Student: The target is a bacterial DUF2513 domain-containing protein: MRIDLEYIAKILDVFLESEKAHVELPELEENGIALKGEPGFFDEKLVFHMQIAIDNELIGTKSGLARNIKEIGMHQSIDGMGSIISIPIRLTQKGHDFACALNNKEVLQKLKTEFKDAPFKVIFEGGQKLIEHFMKKKLDEILE

The starting minibinder is: DEKYRIYFFFDFDLVKEKARKYGDYEEVFEETAEAFRDDFENEEEYEDYAEALYEYFLEVLEEQ

In silico complex, binder last:
Amino acid sequence: MRIDLEYIAKILDVFLESEKAHVELPELEENGIALKGEPGFFDEKLVFHMQIAIDNELIGTKSGLARNIKEIGMHQSIDGMGSIISIPIRLTQKGHDFACALNNKEVLQKLKTEFKDAPFKVIFEGGQKLIEHFMKKKLDEILE
Amino acid sequence: DEKYRIYFFFDFDLVKEKARKYGDYEEVFEETAEAFRDDFENEEEYEDYAEALYEYFLEVLEEQ
């Protein structure tokens, strides 16, 4: 499965739109992100992208970084059945920076088209440079 | 239900079907709990989870 930037942007946006300091996994489903796939199992796209977000230190717990999806409350039985322990999770600072970049439609589209097969690190850094460019341009306009 | 801050992905039909297969909810509970055992590194944490699973099974079996 490949990283879907629109999908991961949608996940991160749940945290940006929340008025709470922390989010719990059921809030993803309330915002249109399926938790369940086949009866009794997690949605595969969710499992993949949550692990990617954790691997890149975008999402953590109240205590710090998560190392795997079970530390954010996503548990799987030996035969792959899913359950959720609802615990507070959050964007890290890196996660907020990336979420803000992807929330810009122009940035998201440029990353999707120009960096389609790039490593995540390149996509992340590219997004940061693009959002910094737009923010500087906006600041220059305000000061004028 | 969010009573115990744990969400199980078993729907009512799935739990009831397994209960019929095993003859009662206790066998379904025991097999399900054991299937999750290795996902927990802390025994106390697993025991809390298993207790919540047991209560969930009771609630599901009370529904028609």
């Amino acid at each position: 499965m490949r990283i879907d930037l629109e999908y991961i942007a949608k996940i991160l946006d749940v945290f940006l739109e929340s008025e709470k300091a922390h989010v719990e996994l059921p809030e993803l489903e309330e915002n249109g992100i399926a938790l369940k796939g086949e009866p009794g199992f997690f949605d595969e796209k969710l499992v993949f992208h949550m692990q990617i977000a954790i691997d890149n230190e975008l999402i953590g717990t109240k205590s710090g970084l998560a190392r795997n999806i079970k530390e954010i409350g996503m548990h799987q039985s030996i035969d792959g059945m899913g359950s959720i322990i609802s615990i507070p999770i959050r964007l890290t600072q890196k996660g907020h920076d990336f979420a803000c970049a992807l929330n810009n439609k122009e940035v998201l589209q440029k990353l999707k088209t120009e960096f389609k097969d790039a490593p995540f690190k390149v996509i992340f850094e590219g997004g940061q440079k693009l959002i910094e460019h737009f923010m500087k341009k906006k600041l220059d306009e305000i000061l004028e | 239900d969010e009573k115990y801050r744990i969400y199980f992905f078993f729907d009512f039909d799935l739990v009831k079907e397994k209960a019929r297969k095993y003859g009662d909810y206790e066998e379904v509970f025991e097999e399900t709990a054991e299937a999750f055992r290795d996902d927990f590194e802390n025994e106390e944490e697993y025991e809390d989870y298993a207790e919540a699973l047991y209560e969930y099974f009771l609630e599901v079996l009370e529904e028609q």

Tutor: All structures and outcomes here are computed, and none has been tested by experiment.

Student: What does Tyr49Trp do in the first round?

Tutor: It scores far above the starting design and becomes the reference. The start has no reliable placement on the target, whereas Trp49, in the binder's third helix, hydrogen bonds to target Ser83 and lies against it and Ile85. The larger ring probably covers this strand better while still offering a hydrogen bond donor.

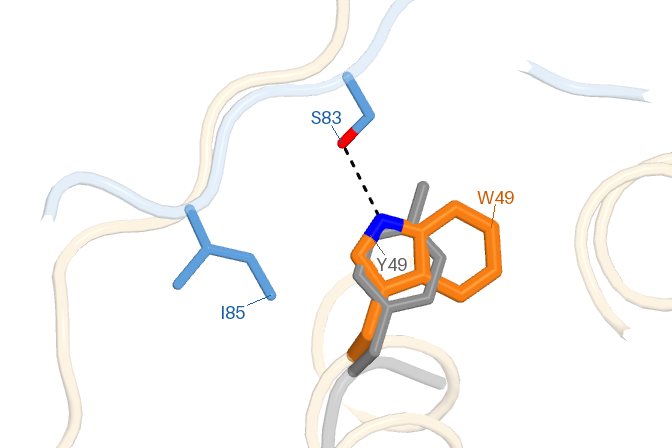
Tyr49Trp beside target Ser83 and Ile85, with the old side chain gray, the new one orange and target residues blue. Each close-up shows one of several predicted models, with close polar atoms joined by dashes; a bond that most other predictions lack is treated as absent in the text.

Student: And Asp11Asn on top of that?

Tutor: Predicted binding is stronger, so the swap is kept. Asp11, in a binder loop, had no lasting contact; Asn11 touches target Pro39 and makes a backbone hydrogen bond with target Gly80. A neutral amide may be easier to tuck in here. Other contacts shift too, and binder Glu2 gains a salt bridge to target Lys62.

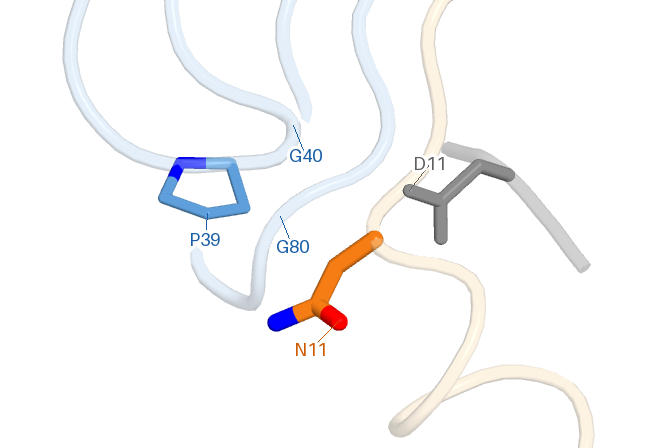
Asp11Asn near target Pro39, Gly40 and Gly80, with the old binder laid onto the new pose.

Student: How about Phe9Val + Asn11Asp + Phe40Pro?

Tutor: That scores far below the reference, with no dependable pose. Binder Phe9 nestled among target Lys36, Gly40 to Phe42 and Gly82 to Ile84, and binder Phe40 met target His75 and Ile85. Asp11 allowed a pose earlier, so the lost rings are the likelier cause.

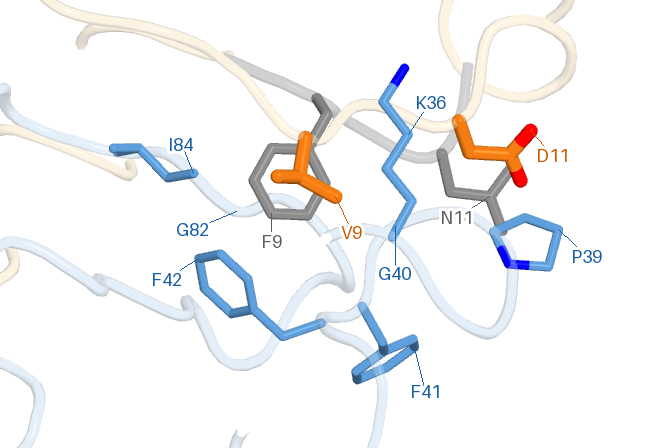
Phe9Val + Asn11Asp, with target residues including Lys36, Pro39, Phe42 and Ile84.

Student: What comes of Phe8His + Glu45Ile?

Tutor: Much weaker predicted binding. On the binder's strand, His8 hydrogen bonds to target Ser83 where Phe8 simply rested against it. Binder position 45 only grazes the target either way. The new bond may not repay the lost nonpolar contact, though the swaps can't be separated.

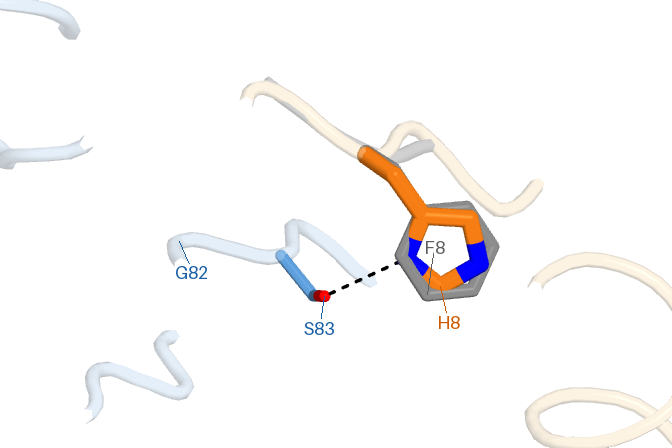
Phe8His beside target Gly82 and Ser83.

Student: Next is Arg5Ile + Phe9His + Phe10Tyr.

Tutor: It falls far below the reference and has no clear placement. Binder Arg5 made a backbone hydrogen bond with target Ser86, Phe9 occupied its broad niche, and Phe10 covered target Met81 and Gly82. Both rings become more polar, which may suit these snug sites poorly.

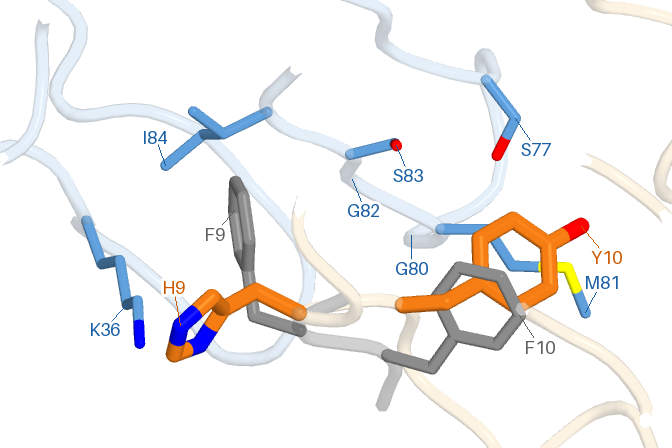
Phe9His + Phe10Tyr laid onto the earlier design's pose, near target Lys36 and Gly80 to Ile84.

Student: Where does Asp1His + Phe12Pro + Ala35Met land?

Tutor: Above the reference, and all three swaps carry forward. Binder positions 1 and 12 make no persistent contact before or after. Met35, on the second helix, reaches target Met81, which Ala35 did not. Two flexible, nonpolar side chains fit together well, but nothing isolates that as the cause.

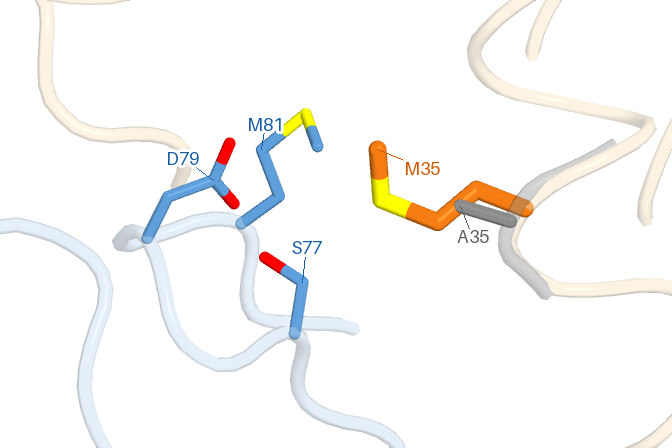
Ala35Met near target Ser77, Asp79 and Met81.

Student: What about Glu2Arg + Arg5Pro + Lys21Glu?

Tutor: Predicted binding is far weaker, and the pose becomes uncertain. Arg2 reverses the charge that paired with target Lys62. Proline lacks a backbone NH and restricts the chain, so it could disrupt binder position 5's pairing with target Ser86. Binder Lys21 had no regular partner.

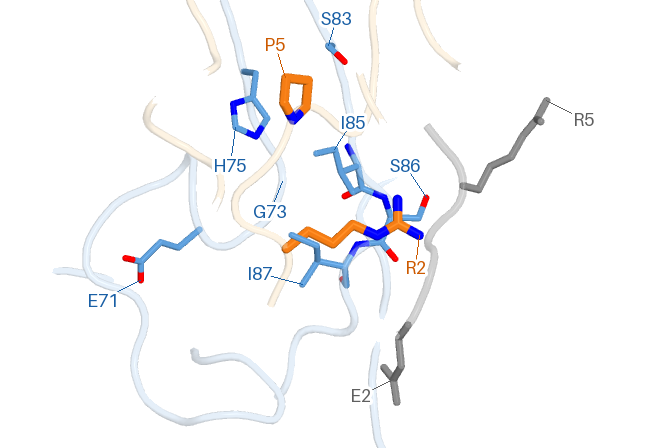
Glu2Arg + Arg5Pro laid onto the earlier design's pose, with target residues including Glu71, His75 and Ser86.

Student: And Asp39Ala by itself?

Tutor: It scores far lower, without a trustworthy pose. From the binder's second helix, Asp39 formed a salt bridge with target Lys70 and a hydrogen bond with target His75. Alanine can do neither, which suggests this carboxylate is an anchor.

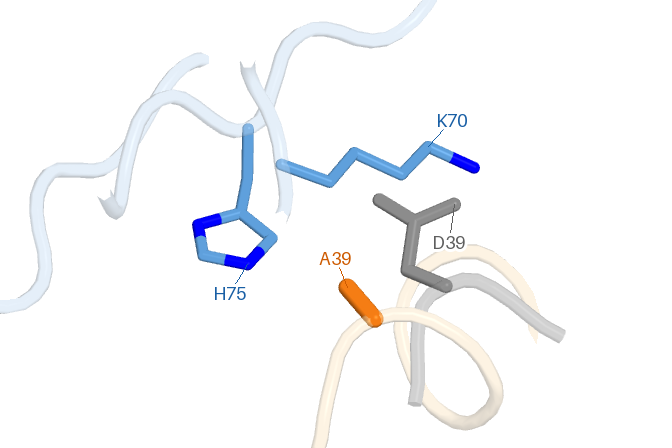
Asp39Ala beside target Lys70 and His75.

Student: How does Leu14Glu + Phe40His fare?

Tutor: Far below the reference, with no settled placement. Leu14, in the binder's first helix, lay across target Asp79, Gly80 and Met81, so glutamate would bring like charges together. His40 also offers target His75 and Ile85 a more polar ring. Either could hurt.

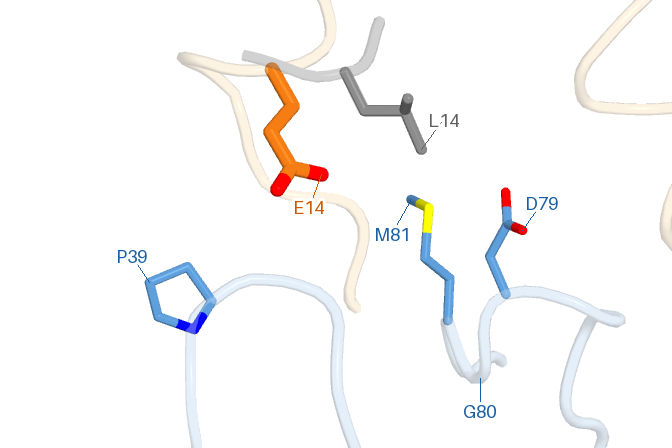
Leu14Glu near target Pro39, Asp79, Gly80 and Met81.

Student: Then Phe8Leu + Pro12Arg + Lys18Glu?

Tutor: Modelled binding weakens sharply, and no reliable pose emerges. Binder Phe8 touched target Ser83, Lys18 touched target Met81, and Pro12 had no partner. Losing the flat ring or placing another acid near target Asp79 might be responsible.

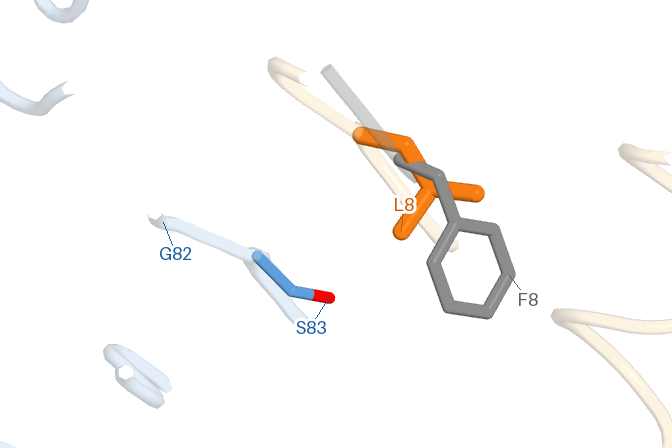
Phe8Leu beside target Gly82 and Ser83.

Student: What happens with Phe40Ala alone?

Tutor: It scores well below the reference, a large drop. Alanine loses the ring's contacts with target His75 and Ile85, and binder Tyr4 leaves target Ile85 to Ile87. Some contacts appear elsewhere, but the ring seems to help seat the whole binder.

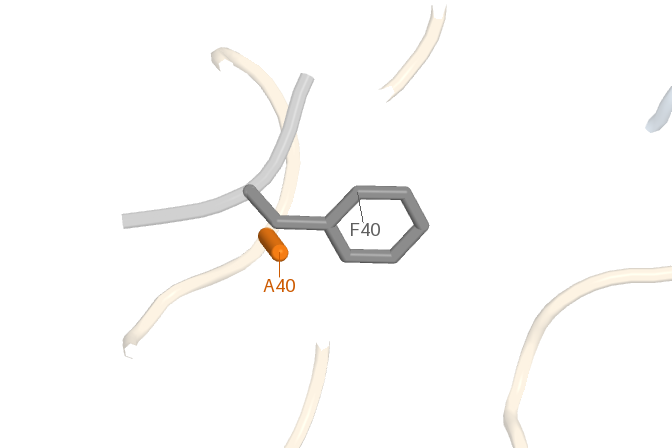
Phe40Ala with the old binder laid onto the new pose, and no target residue near enough to draw.

Student: And Glu2Asn + Phe36Asp?

Tutor: Predicted binding is much weaker, with the placement unresolved. Asn2 gives up the charge facing target Lys62. Phe36, on the binder's second helix, spanned target His75, Gln76, Ser77 and Met81, a surface that a small, charged aspartate would probably cover poorly.

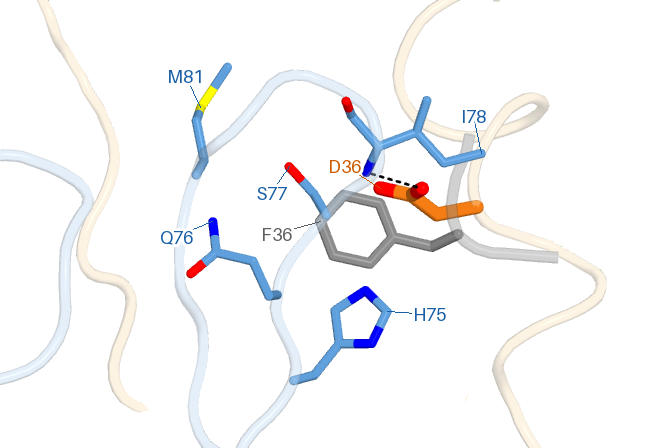
Phe36Asp near target His75 to Ile78 and Met81.

Student: What does Ile6Val + Asp24Ser give?

Tutor: A score above the reference, so both swaps stay. On the binder's strand, Val6 touches target Ile85 just as Ile6 did, and binder position 24 stays out of contact. Binder Met35 leaves target Met81, and binder Tyr7 loses a hydrogen bond to target Ser83. The contacts don't explain this gain.

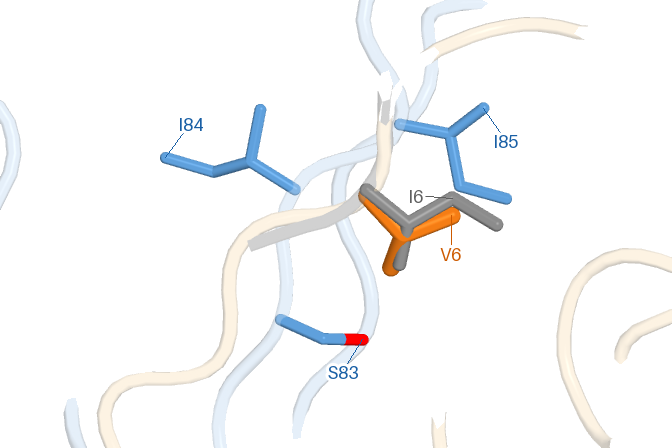
Ile6Val beside target Ser83, Ile84 and Ile85.

Student: How about Arg5Lys + Phe8His + Glu41Ile?

Tutor: That scores below the reference. Lys5 keeps the backbone bond with target Ser86, and His8 again hydrogen bonds to target Ser83. Ile41 loses the salt bridge that binder Glu41 made with target Arg67. Both variants containing His8 score lower, though neither tests it alone.

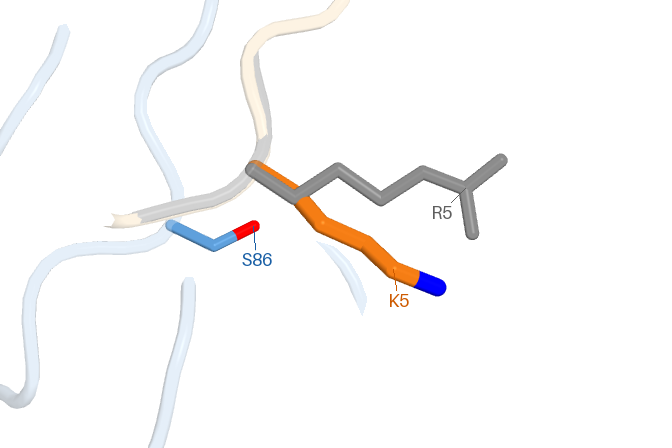
Arg5Lys beside target Ser86.

Student: What is the effect of Thr32Val?

Tutor: Far weaker predicted binding, despite the similar shape. Both residues touch target Met81 from the binder's second helix. Elsewhere, binder Glu31 comes near the like-charged target Asp79, while binder Glu2 and Tyr4 lose contacts. The hydroxyl may help maintain the binder's positioning, but the local contact doesn't show how.

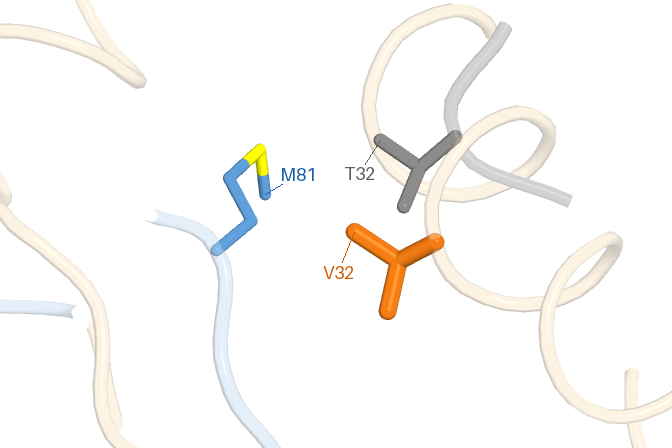
Thr32Val beside target Met81.

Student: And Phe10Leu + Leu14Val + Asp39Glu?

Tutor: It scores far below the reference and loses a definite pose. Binder positions 10 and 14 both shrink where they met target Met81 and its neighbors. Glu39 keeps its charge, but may be too long to engage both target Lys70 and His75. Any of these could contribute.

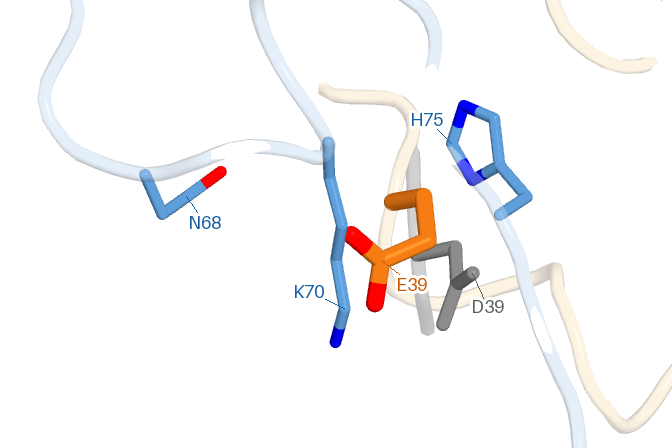
Asp39Glu laid onto the earlier design's pose, near target Asn68, Lys70 and His75.

Student: What about Glu2Lys + Tyr7Gln?

Tutor: The score is about level, and the reference stays. Lys2 loses the salt bridge to target Lys62. Gln7 trades tyrosine's contact with target Pro26 for a hydrogen bond to target Lys36, keeping the contact and backbone bond with target Ile84. Either these changes offset each other or neither matters much.

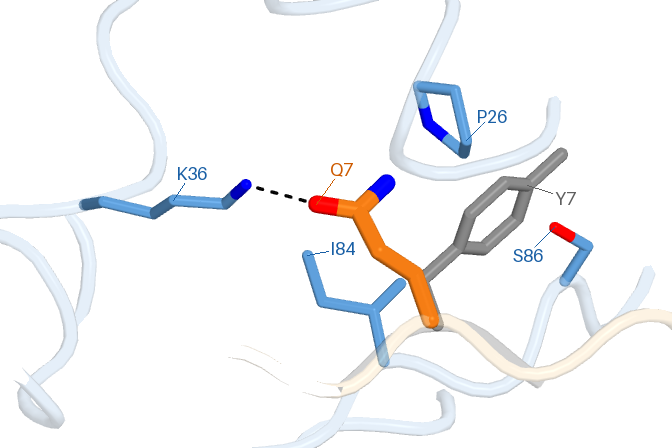
Tyr7Gln among target Pro26, Lys36, Ile84 and Ser86.

Student: How does Phe10Leu + Asn11Leu + Lys18Arg do?

Tutor: Predicted binding drops steeply. Leu10 keeps target Met81 but loses Gly82, and Leu11 keeps target Pro39 but loses the backbone bond with Gly80. Arg18 retains Lys18's salt bridge to target Asp79, though not its contact with Met81. Binder Leu14 also disengages, so the hold on this target turn seems to loosen as a whole.

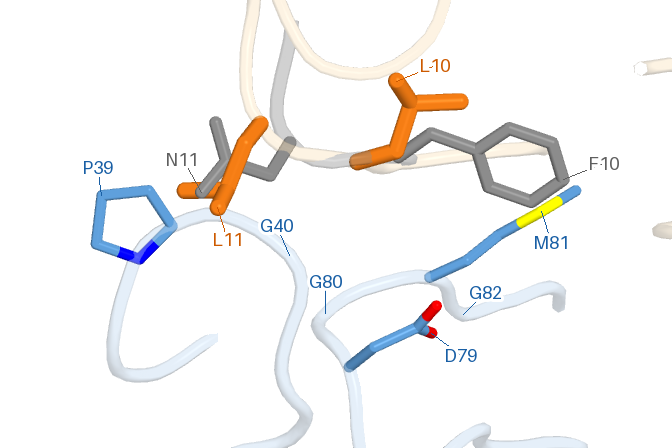
Phe10Leu + Asn11Leu near target Pro39, Gly40 and Asp79 to Gly82.

Student: Which design is best overall?

Tutor: The reference from the Ile6Val + Asp24Ser round, which also carries Tyr49Trp, Asp11Asn and Asp1His + Phe12Pro + Ala35Met. It scores far above the start and has a confidently predicted interface.

Its sequence is: HEKYRVYFFFNPDLVKEKARKYGSYEEVFEETAEMFRDDFENEEEYEDWAEALYEYFLEVLEEQ

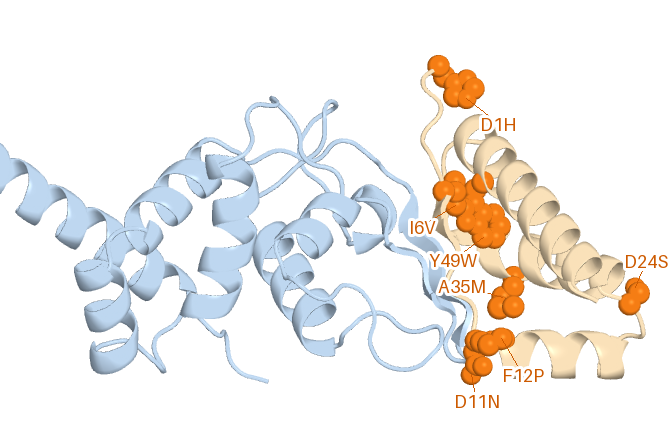
The final complex, with the target pale blue, the binder pale orange and side chains that differ from the start as orange spheres.

Student: So what does this target want from a binder?

Tutor: The predictions favor a binder whose positions 5, 7, 9 and 11 pair their backbone with target Ser86, Ile84, Gly82 and Gly80, surrounded by nonpolar side chains. Single swaps support binder Trp49 over target Ser83 and Ile85, Phe40 against target His75 and Ile85, Asp39 at target Lys70 and His75, a neutral Asn11, and threonine over valine at 32.

Combined swaps give less certain support for phenylalanines at binder positions 8, 9, 10 and 36, Leu14 by target Met81, Lys18 near target Asp79 and Glu41 near target Arg67. Binder Glu2 and Tyr7 appear more tolerant, at least when changed together.

The predictions argue against shrinking the contacting rings or making them polar, removing the charge of binder Asp39, bringing acids toward target Asp79, and putting proline where the binder's backbone pairs with the target.